# Editing a nanobody against a Solirubrobacterales cupin domain-containing protein

Target sequence: MRWDDQEFTEVRPGIFGATIDSDQLTVTVYRYEPGCAWETHEHPEDQVTFIAEGGTVDFVVDGRPAPMSAGELAVIPGGVPHSATVAADGERVISVNVWRLRSRTP

Starting nanobody, numbered sequentially along the chain: QVKLEESGGGLVQAGGSLRLSCAASGSTSGIRIMGWFRQAPGKEREFVADIITISDITYYADSVKGRFTIYRDNYKNTVYLQMNSLKPEDTAVYYCNALDVLPREYYWGQGTQVTVSS

This is the structural model for those sequences.
């Protein structure tokens, strides 16, 4: 399959997502347009994020700047707050993101 | 946004049965899991059961296997928990839970009380 053949939905202004279904994993492709912002959020699952192509996503992870560009890969541990922006004069970014499906512990 | 509304709780004698319902409304197309947690007074919230909405694969806590059955009605985005052979230990507030994966977010219902008397 190709990421650009997927059905994208706008999940935040200028941020589009497409999910690939699995019984054990959540796999989501995000397309970040220049000028977009994703407010600080968290979830109990670890997140693997890979920047597949394009410019830089200005992540803030646990309050610290953590910019990521094409070819970079990171794990954001479960429960760690994070946010994302792409500069208005930046370039579109494609990321691939993976979580386990869910935590069943309280 | 997704809203979850539980119903079907109540008072029942040990050995009896109840069926809980949880209706999801709002922007539900990204929901991939619906299920139930419960919390007894003075205890931590614990997982009961869930179902994957794409495949209907189910998972149960060991304490409820063989007694509880989770299933869904695809027409109404509604999940049900059939609770049979109820025990006093099943007394708790039961919370519906849903996972939206686009973007990733957990939603919780307000809870419905289940009380099992001896």
């Amino acid at each position: 399959m190709r990421w650009d053949d997927q059905e994208f939905t706008e999940v935040r202004p200028g941020i589009f997502g497409a999910t690939i279904d699995s019984d054990q994993l959540t796999v989501t492709v995000y397309r970040y347009e220049p000028g977009c912002a994703w407010e600080t959020h968290e979830h109990p699952e670890d997140q693997v994020t890979f920047i597949a192509e394009g410019g830089t996503v200005d992540f803030v992870v646990d309050g610290r700047p953590a910019p990521m560009s094409a070819g970079e890969l990171a794990v954001i541990p479960g429960g760690v707050p994070h946010s994302a922006t792409v500069a208005a004069d930046g370039e579109r970014v494609i990321s691939v993101n993976v979580w386990r499906l869910r935590s069943r512990t309280p | 946004q997704v809203k979850l509304e539980e119903s079907g709780g109540g008072l029942v004698q040990a050995g009896g049965s109840l069926r809980l319902s949880c209706a999801a409304s709002g922007s539900t197309s990204g929901i991939r899991i619906m299920g139930w947690f419960r919390q007894a007074p003075g205890k931590e919230r614990e997982f009961v059961a869930d179902i994957i909405t794409i495949s209907d694969i189910t998972y149960y806590a060991d304490s409820v296997k063989g007694r509880f059955t989770i299933y869904r009605d695809n027409y109404k985005n509604t999940v049900y928990l059939q609770m049979n052979s109820l025990k006093p230990e099943d007394t708790a507030v039961y919370y519906c839970n849903a996972l939206d994966v686009l973007p990733r977010e957990y939603y919780w219902g307000q809870g419905t009380q289940v009380t099992v008397s001896s």

All structures and binding effects here were computed rather than measured, and they may be mistaken.

## 1. I52L and Y59G

Both edits lay in CDR2, where Ile52 packed against target Asp23 and Leu101, and Tyr59 against target Arg104. The mutant ranked higher and became the parent sequence. Leucine kept the same partners, while glycine left only a faint contact with target Arg104. The contacts did not explain the improvement.

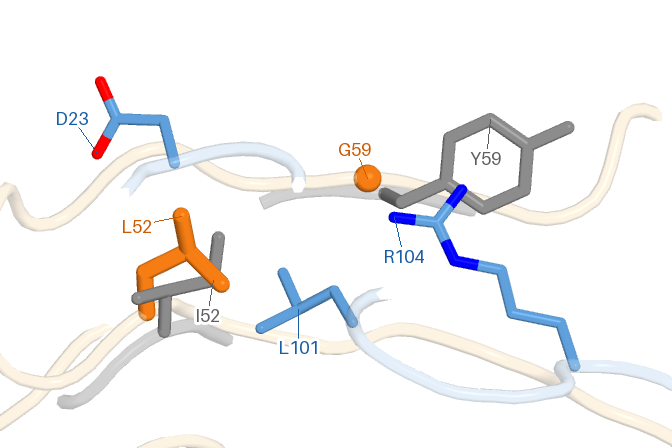
I52L and Y59G beside target Asp23, Leu101 and Arg104, with old side chains gray, new ones orange and target residues blue. In every panel, a dashed line is a polar contact in that particular model; the text goes by what most predictions agree on, which may be fewer bonds.

## 2. D50Q, V101L and P103V

Asp50 in CDR2 formed a salt bridge with target Arg104. In CDR3, Val101 touched target Thr19 and Thr26, and Pro103 touched target Val11 and Trp38.

Predicted affinity fell sharply. The nanobody shifted, and neutral Gln50 traded the salt bridge for a hydrogen bond to the backbone of target Arg102. The new leucine reached target Trp99, but Val103 lacked the Trp38 contact. CDR2 also lost contacts with target Asp23, so the cost may have been spread across the interface.

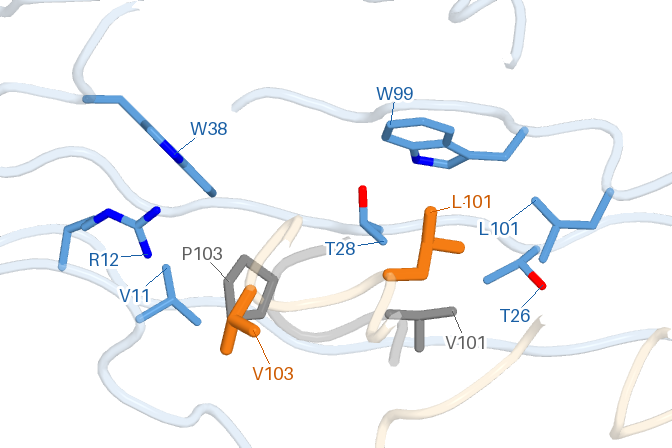
V101L and P103V near target Val11, Thr26, Trp38 and Trp99.

## 3. G59R, A98I and L102F

Gly59 grazed target Arg104, Ala98 had no steady partner, and CDR3's Leu102 lay on target Val11, Gly17 and Ala18. The result was a large predicted loss. Phenylalanine extended the packing to target Thr19 and Tyr30, and Ile98 stayed clear of the target. Arg59, however, came close to target Arg102, and Asp50 lost its salt bridge. Repulsion beside this basic target loop was a plausible cause.

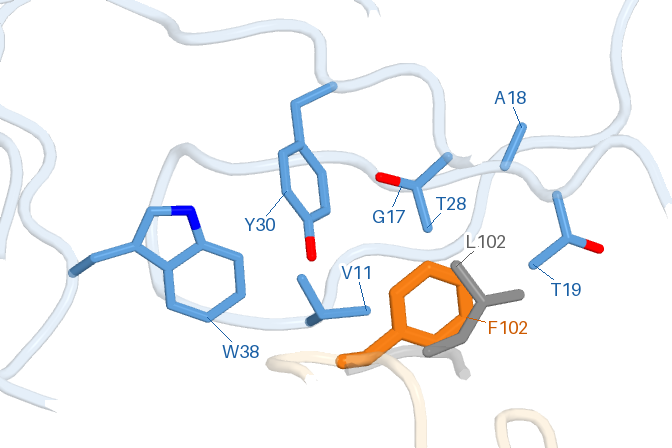
L102F among target Val11, Gly17, Ala18, Thr19 and Tyr30.

## 4. P103Q

Pro103 in CDR3 rested against target Val11 and Trp38. Glutamine outperformed it in silico and was carried forward.

Gln103 kept the Val11 contact and formed a hydrogen bond through its own backbone to target Arg12. The pose shifted, bringing binder Arg32 against target Thr19 and Leu101. Proline restricts the backbone and lacks an amide hydrogen, so removing it may have let the loop settle more favorably.

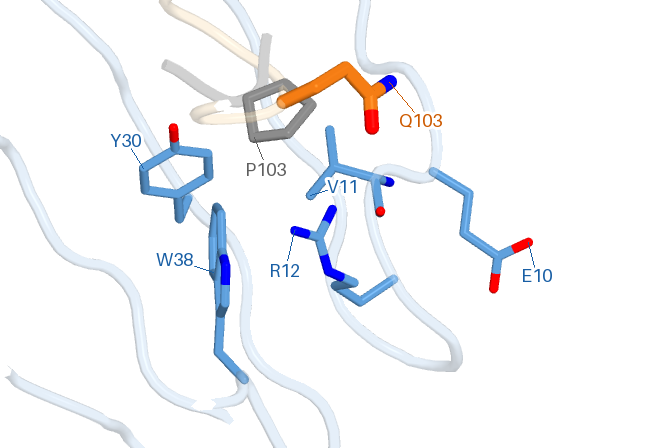
P103Q beside target Val11, Arg12 and Trp38.

## 5. S55D, V101L and R104E

Ser55 in CDR2 touched target Asp23, and Val101 packed on target Thr26 and Trp99. The binder's Arg104 sat among target Trp38, His41 and Trp99, hydrogen bonding to Tyr30 and Gln47. Predicted affinity rose, and all three edits entered the parent sequence.

Glu104 hydrogen bonded to target His41, His82 and Asn97, whose side chains can donate hydrogens to a carboxylate. The leucine added packing on target Thr28 and Leu101, while Asp55 made little contact. Better polar pairing and fuller packing could both have contributed.

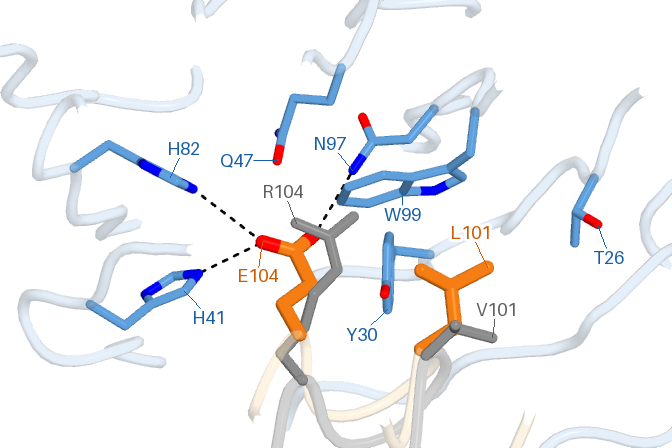
R104E and V101L near target Thr26, His41, His82, Asn97 and Trp99.

## 6. G30S, I54Y and D56N

Gly30 in CDR1 and Asp56 in CDR2 had no lasting target contacts, while Ile54 touched target Asp21. The combination was computed to be favorable and became the parent sequence.

Tyr54 spanned target Asp21 and Ser22, Ser30 brushed target Thr19, and Asn56 remained unengaged. The ring's broader coverage may have helped, as may removing a negative charge from a loop facing acidic target residues.

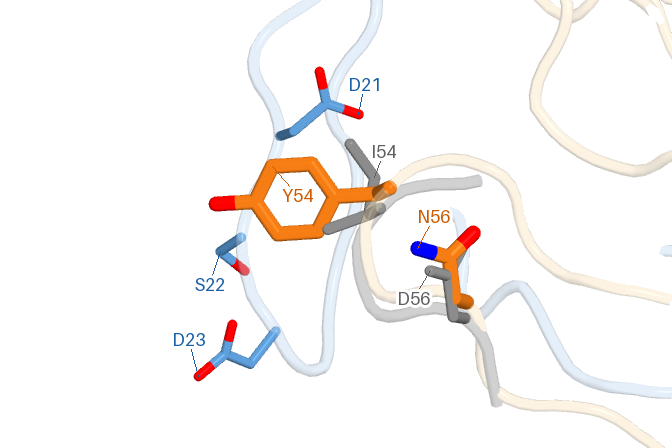
I54Y and D56N near target Asp21, Ser22 and Asp23.

## 7. G59P, L99K and L101D

Gly59 lightly touched target Ser103 and Thr105, and CDR3's Leu99 grazed target Glu45 and Leu101. The binder's Leu101 packed against target Thr26, Thr28, Trp99 and Leu101. This mutant ranked far lower.

Lys99 gained hydrogen bonds to target Thr26 and nearby backbone, but Asp101 retained only Thr26, and Pro59 made no steady contact. Binder Arg32 also lost packing. Putting charges against a largely nonpolar patch probably cost more than the new bonds returned.

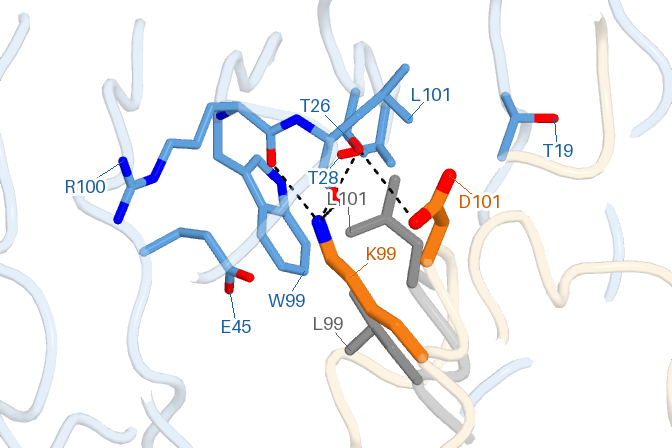
L101D and L99K near target Thr26, Thr28, Trp99 and Leu101.

## 8. Y54Q, G59H and Y106W

Tyr54 covered target Asp21 and Ser22, and Gly59 skimmed target Ser103 and Thr105. Tyr106 in CDR3 packed on target Pro44 and Glu45, hydrogen bonding to the latter. The mutant underperformed badly in silico.

Trp106 preserved those interactions, and Gln54 hydrogen bonded to target Asp21 but left Ser22. His59 packed on target Ser103, while neighboring binder Tyr60 lost its backbone hydrogen bond to target Thr105. These modest changes only partly explained the drop.

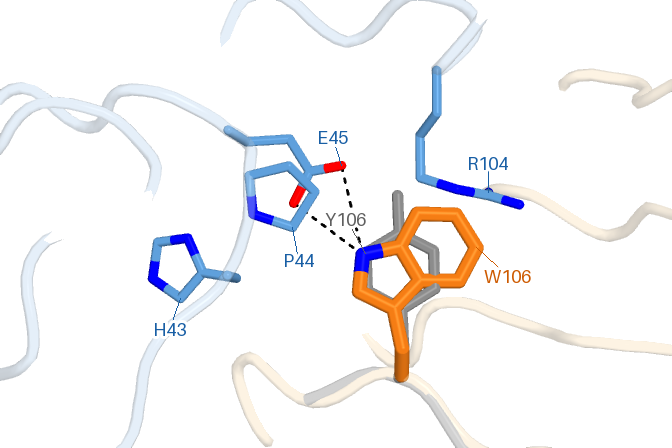
Y106W beside target His43, Pro44 and Glu45.

## 9. D50I, L52Y and Y54R

In CDR2, Asp50 hydrogen bonded to target Ser103 and the backbone of Arg104. Leu52 packed on target Arg102 and Ser103, and Tyr54 on target Asp21 and Ser22. Together the edits were computed to be strongly unfavorable.

Arg54 formed a salt bridge with target Asp21, and Tyr52 bonded to the backbone of target Arg104. Ile50, unable to hydrogen bond through its side chain, lost contact, and framework Phe37, Phe47 and Tyr60 let go of the target's C-terminal loop. Releasing that loop likely outweighed the additions.

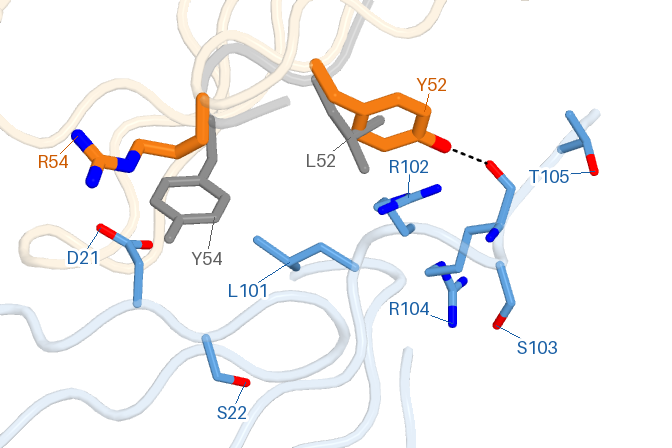
L52Y and Y54R near target Asp21, Ser22, Arg102 and Arg104.

## 10. R32M, G59Q and L102D

Arg32 in CDR1 formed a salt bridge with target Asp21 and packed on target Thr19 and Leu101. Gly59 grazed target Ser103 and Thr105, and Leu102 lay over target Gly17, Ala18, Thr28 and Tyr30.

The mutant ranked much lower, and its placement on the target was too uncertain to assign contacts. Losing the salt bridge and forcing a carboxylate onto a nonpolar surface were both possible causes.

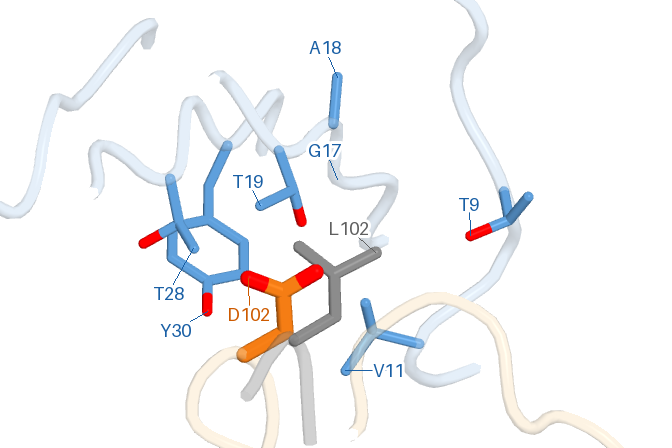
L102D laid onto the parent sequence's pose, near target Gly17, Ala18, Thr28 and Tyr30.

## 11. I33V, D50A and D55R

Ile33 in CDR1 brushed target Glu45, Leu101 and Arg102. Asp50 hydrogen bonded to target Ser103 and Arg104, and Asp55 only just reached target Asp23. Predicted affinity dropped steeply.

Val33 packed on target Leu101, and Arg55 bonded to the backbone of target Asp23 without forming a salt bridge. Ala50 still touched target Ser103 but made no hydrogen bonds, and binder Phe37 and Tyr60 lost their contacts. This again suggested that Asp50 helped secure the target's C-terminal loop.

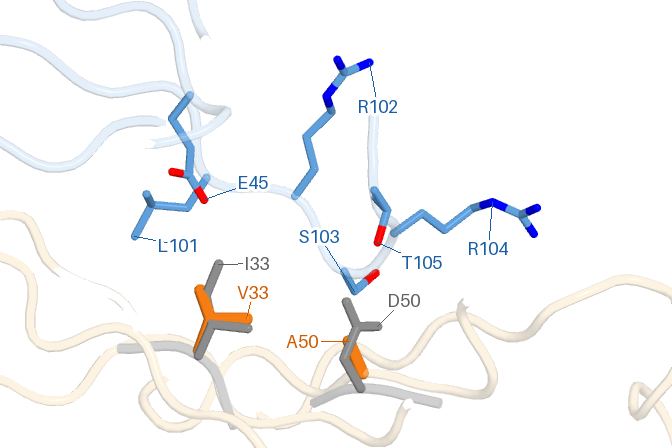
D50A and I33V near target Leu101, Arg102, Ser103 and Arg104.

## 12. L52W and L101W

Binder Leu52 lay against target Arg102 and Ser103, and binder Leu101 against target Thr26, Thr28, Trp99 and Leu101. The two tryptophans brought a large predicted loss.

Trp52 moved toward target Asp23, Gln24 and Leu101, while Trp101 gave up target Thr28 and reached Glu45 and Arg100. Binder Arg32 and Phe37 lost packing, and Asp55 approached the like-charged target Asp23. The bulky rings probably displaced their neighbors.

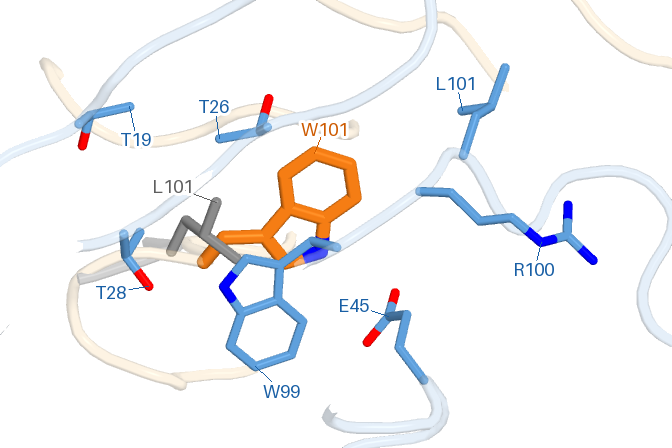
L101W among target Thr26, Thr28, Glu45, Trp99 and Arg100.

## 13. Y54I, L101V and Q103A

Tyr54 touched target Asp21 and Ser22, and binder Leu101 occupied the patch around target Trp99. Gln103 packed on target Val11 and hydrogen bonded to its backbone and to Arg12. The smaller side chains underperformed in silico.

Ile54 no longer reached target Ser22, Val101 missed target Leu101, and Ala103 made only glancing contacts. Binder Glu104 also lost a hydrogen bond to target Tyr30. Several small losses may have added up.

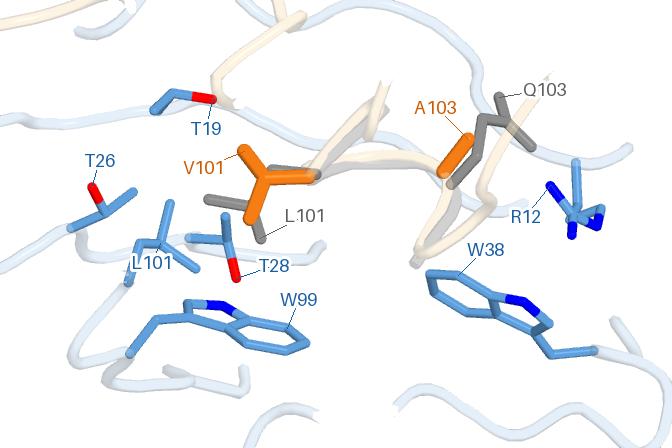
L101V and Q103A near target Arg12, Thr26, Trp99 and Leu101.

## 14. R32K, N97H and Y106V

Arg32 paired with target Asp21 and packed on target Thr19 and Leu101. Binder Asn97 grazed target Arg104, while Tyr106 engaged target Pro44 and Glu45. The set proved highly unfavorable in the calculations.

Lys32 kept the salt bridge but not the packing on target Thr19 and Asp21, and His97 had no steady partner. Val106 touched target His43 instead and could not hydrogen bond to Glu45. Retaining the charge at position 32 apparently could not offset these losses.

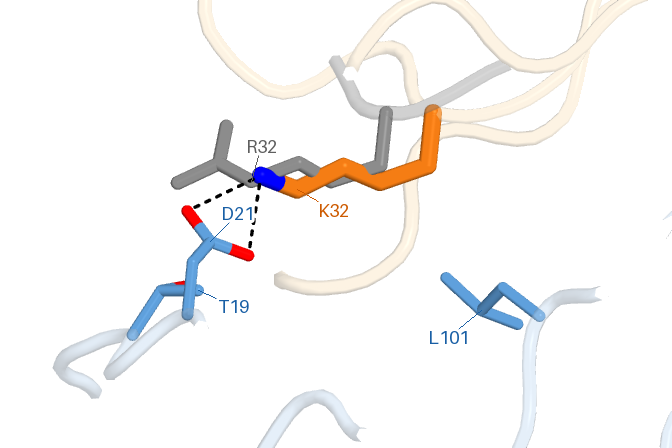
R32K beside target Thr19, Asp21 and Leu101.

## 15. I33F and Y54S

Ile33 sat loosely by target Glu45, Leu101 and Arg102, while Tyr54 rested on target Asp21 and Ser22. Predicted affinity fell a long way.

Phe33 gained no firm packing, and Ser54 lost steady contact altogether. Binder Asp50 and Tyr60 also lost hydrogen bonds to target Ser103 and Thr105. Either the missing tyrosine ring or crowding by phenylalanine could have been responsible.

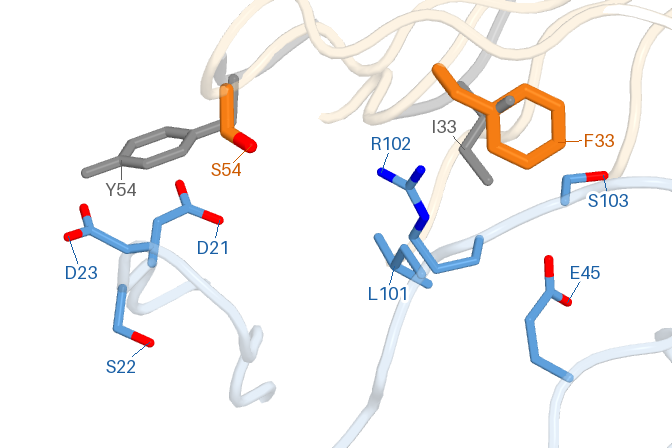
Y54S and I33F near target Asp21, Ser22, Glu45 and Ser103.

## 16. L101V

The binder's Leu101 packed on target Thr26, Thr28, Trp99 and Leu101, and its backbone hydrogen bonded to target Tyr30. Valine ranked lower. It kept all of these except the contact with target Leu101. Because this edit stood alone, it supported the inference that leucine's extra reach filled the patch better.

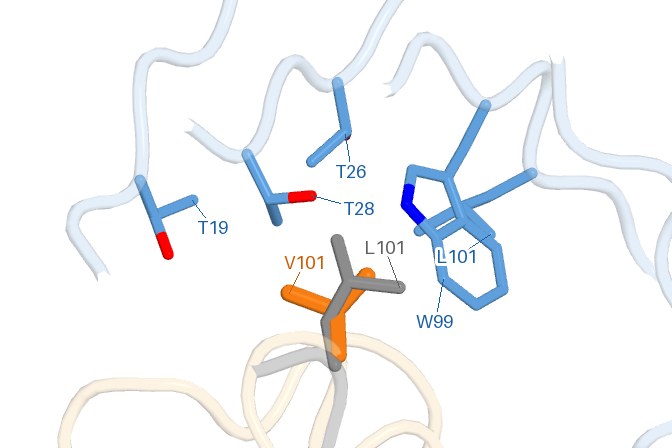
L101V beside target Thr26, Thr28, Trp99 and Leu101.

## 17. Q103M

Gln103 packed on target Val11 and hydrogen bonded to its backbone and to target Arg12. With methionine, predicted affinity was essentially unchanged, and the parent sequence was retained. Met103 kept the packing without the hydrogen bonds. Those bonds therefore seemed dispensable when a similarly long side chain covered target Val11.

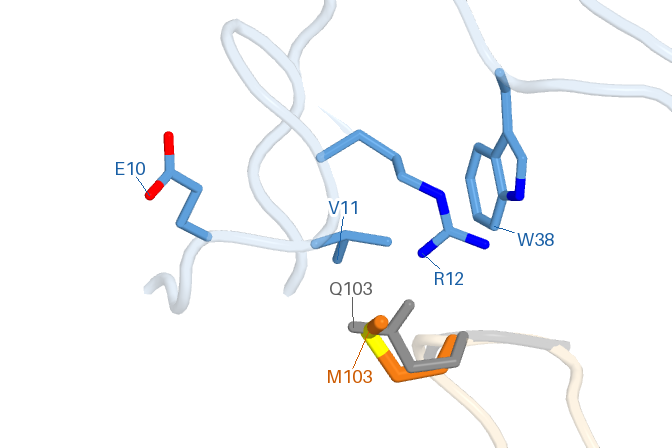
Q103M near target Val11, Arg12 and Trp38.

## 18. L99D and Q103G

Leu99 lightly touched target Glu45 and Leu101, and Gln103 engaged target Val11 and Arg12. The pair produced a large predicted loss, and no reliable binding pose emerged. Aspartate may have been repelled by target Glu45, while glycine would have removed the Val11 packing and loosened CDR3.

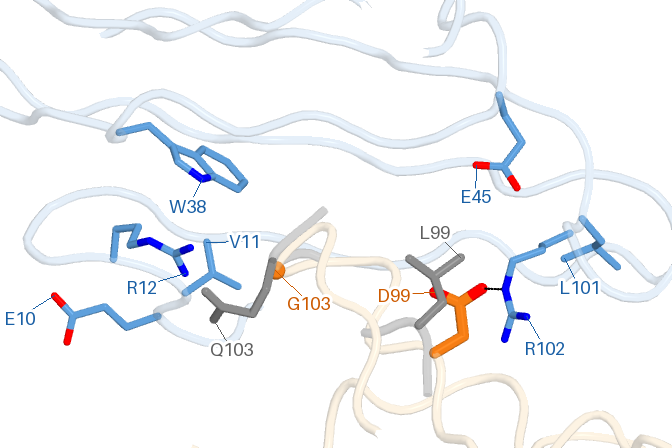
Q103G and L99D with target Val11, Arg12, Glu45 and Leu101.

## The final design and what the predictions favor

Mutant 6 was the best overall, carrying G30S, I52L, I54Y, S55D, D56N, Y59G, V101L, P103Q and R104E. It ranked far higher than the starting nanobody, and its interface was predicted with confidence.

Final sequence: QVKLEESGGGLVQAGGSLRLSCAASGSTSSIRIMGWFRQAPGKEREFVADILTYDNITGYADSVKGRFTIYRDNYKNTVYLQMNSLKPEDTAVYYCNALDLLQEEYYWGQGTQVTVSS

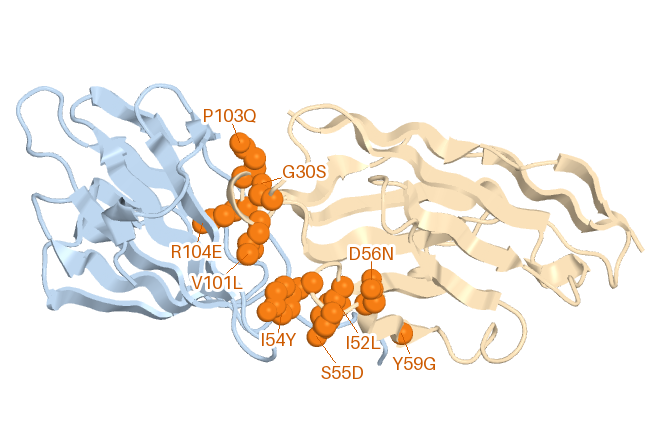
The whole final complex, with the target pale blue, the binder pale orange and side chains that differ from the start as orange spheres.

The predictions favored a CDR3 with leucines at 101 and 102, covering the target surface around Gly17, Thr26, Thr28, Tyr30 and Trp99. Position 103 suited a long, flexible side chain against target Val11, either glutamine or methionine. Glu104 supplied an acceptor for target Tyr30, His41, His82 and Asn97, Glu105 paired with target Arg12, and Tyr106 offered a ring and a donor to target Pro44 and Glu45.

Elsewhere, the models favored Arg32 and Tyr54 around target Asp21. The target's C-terminal loop was held by polar Asp50, medium-sized Leu52, the framework rings Phe37 and Phe47, and the backbone of Tyr60, with glycine beside it at 59.

Most of the things to avoid were inferred from combined edits: charges at binder positions 99, 101 and 102, large rings at 52 and 101, nonpolar replacements for Asp50, and larger residues at 59. New contacts generally brought no predicted gain when they came at the expense of the existing ones.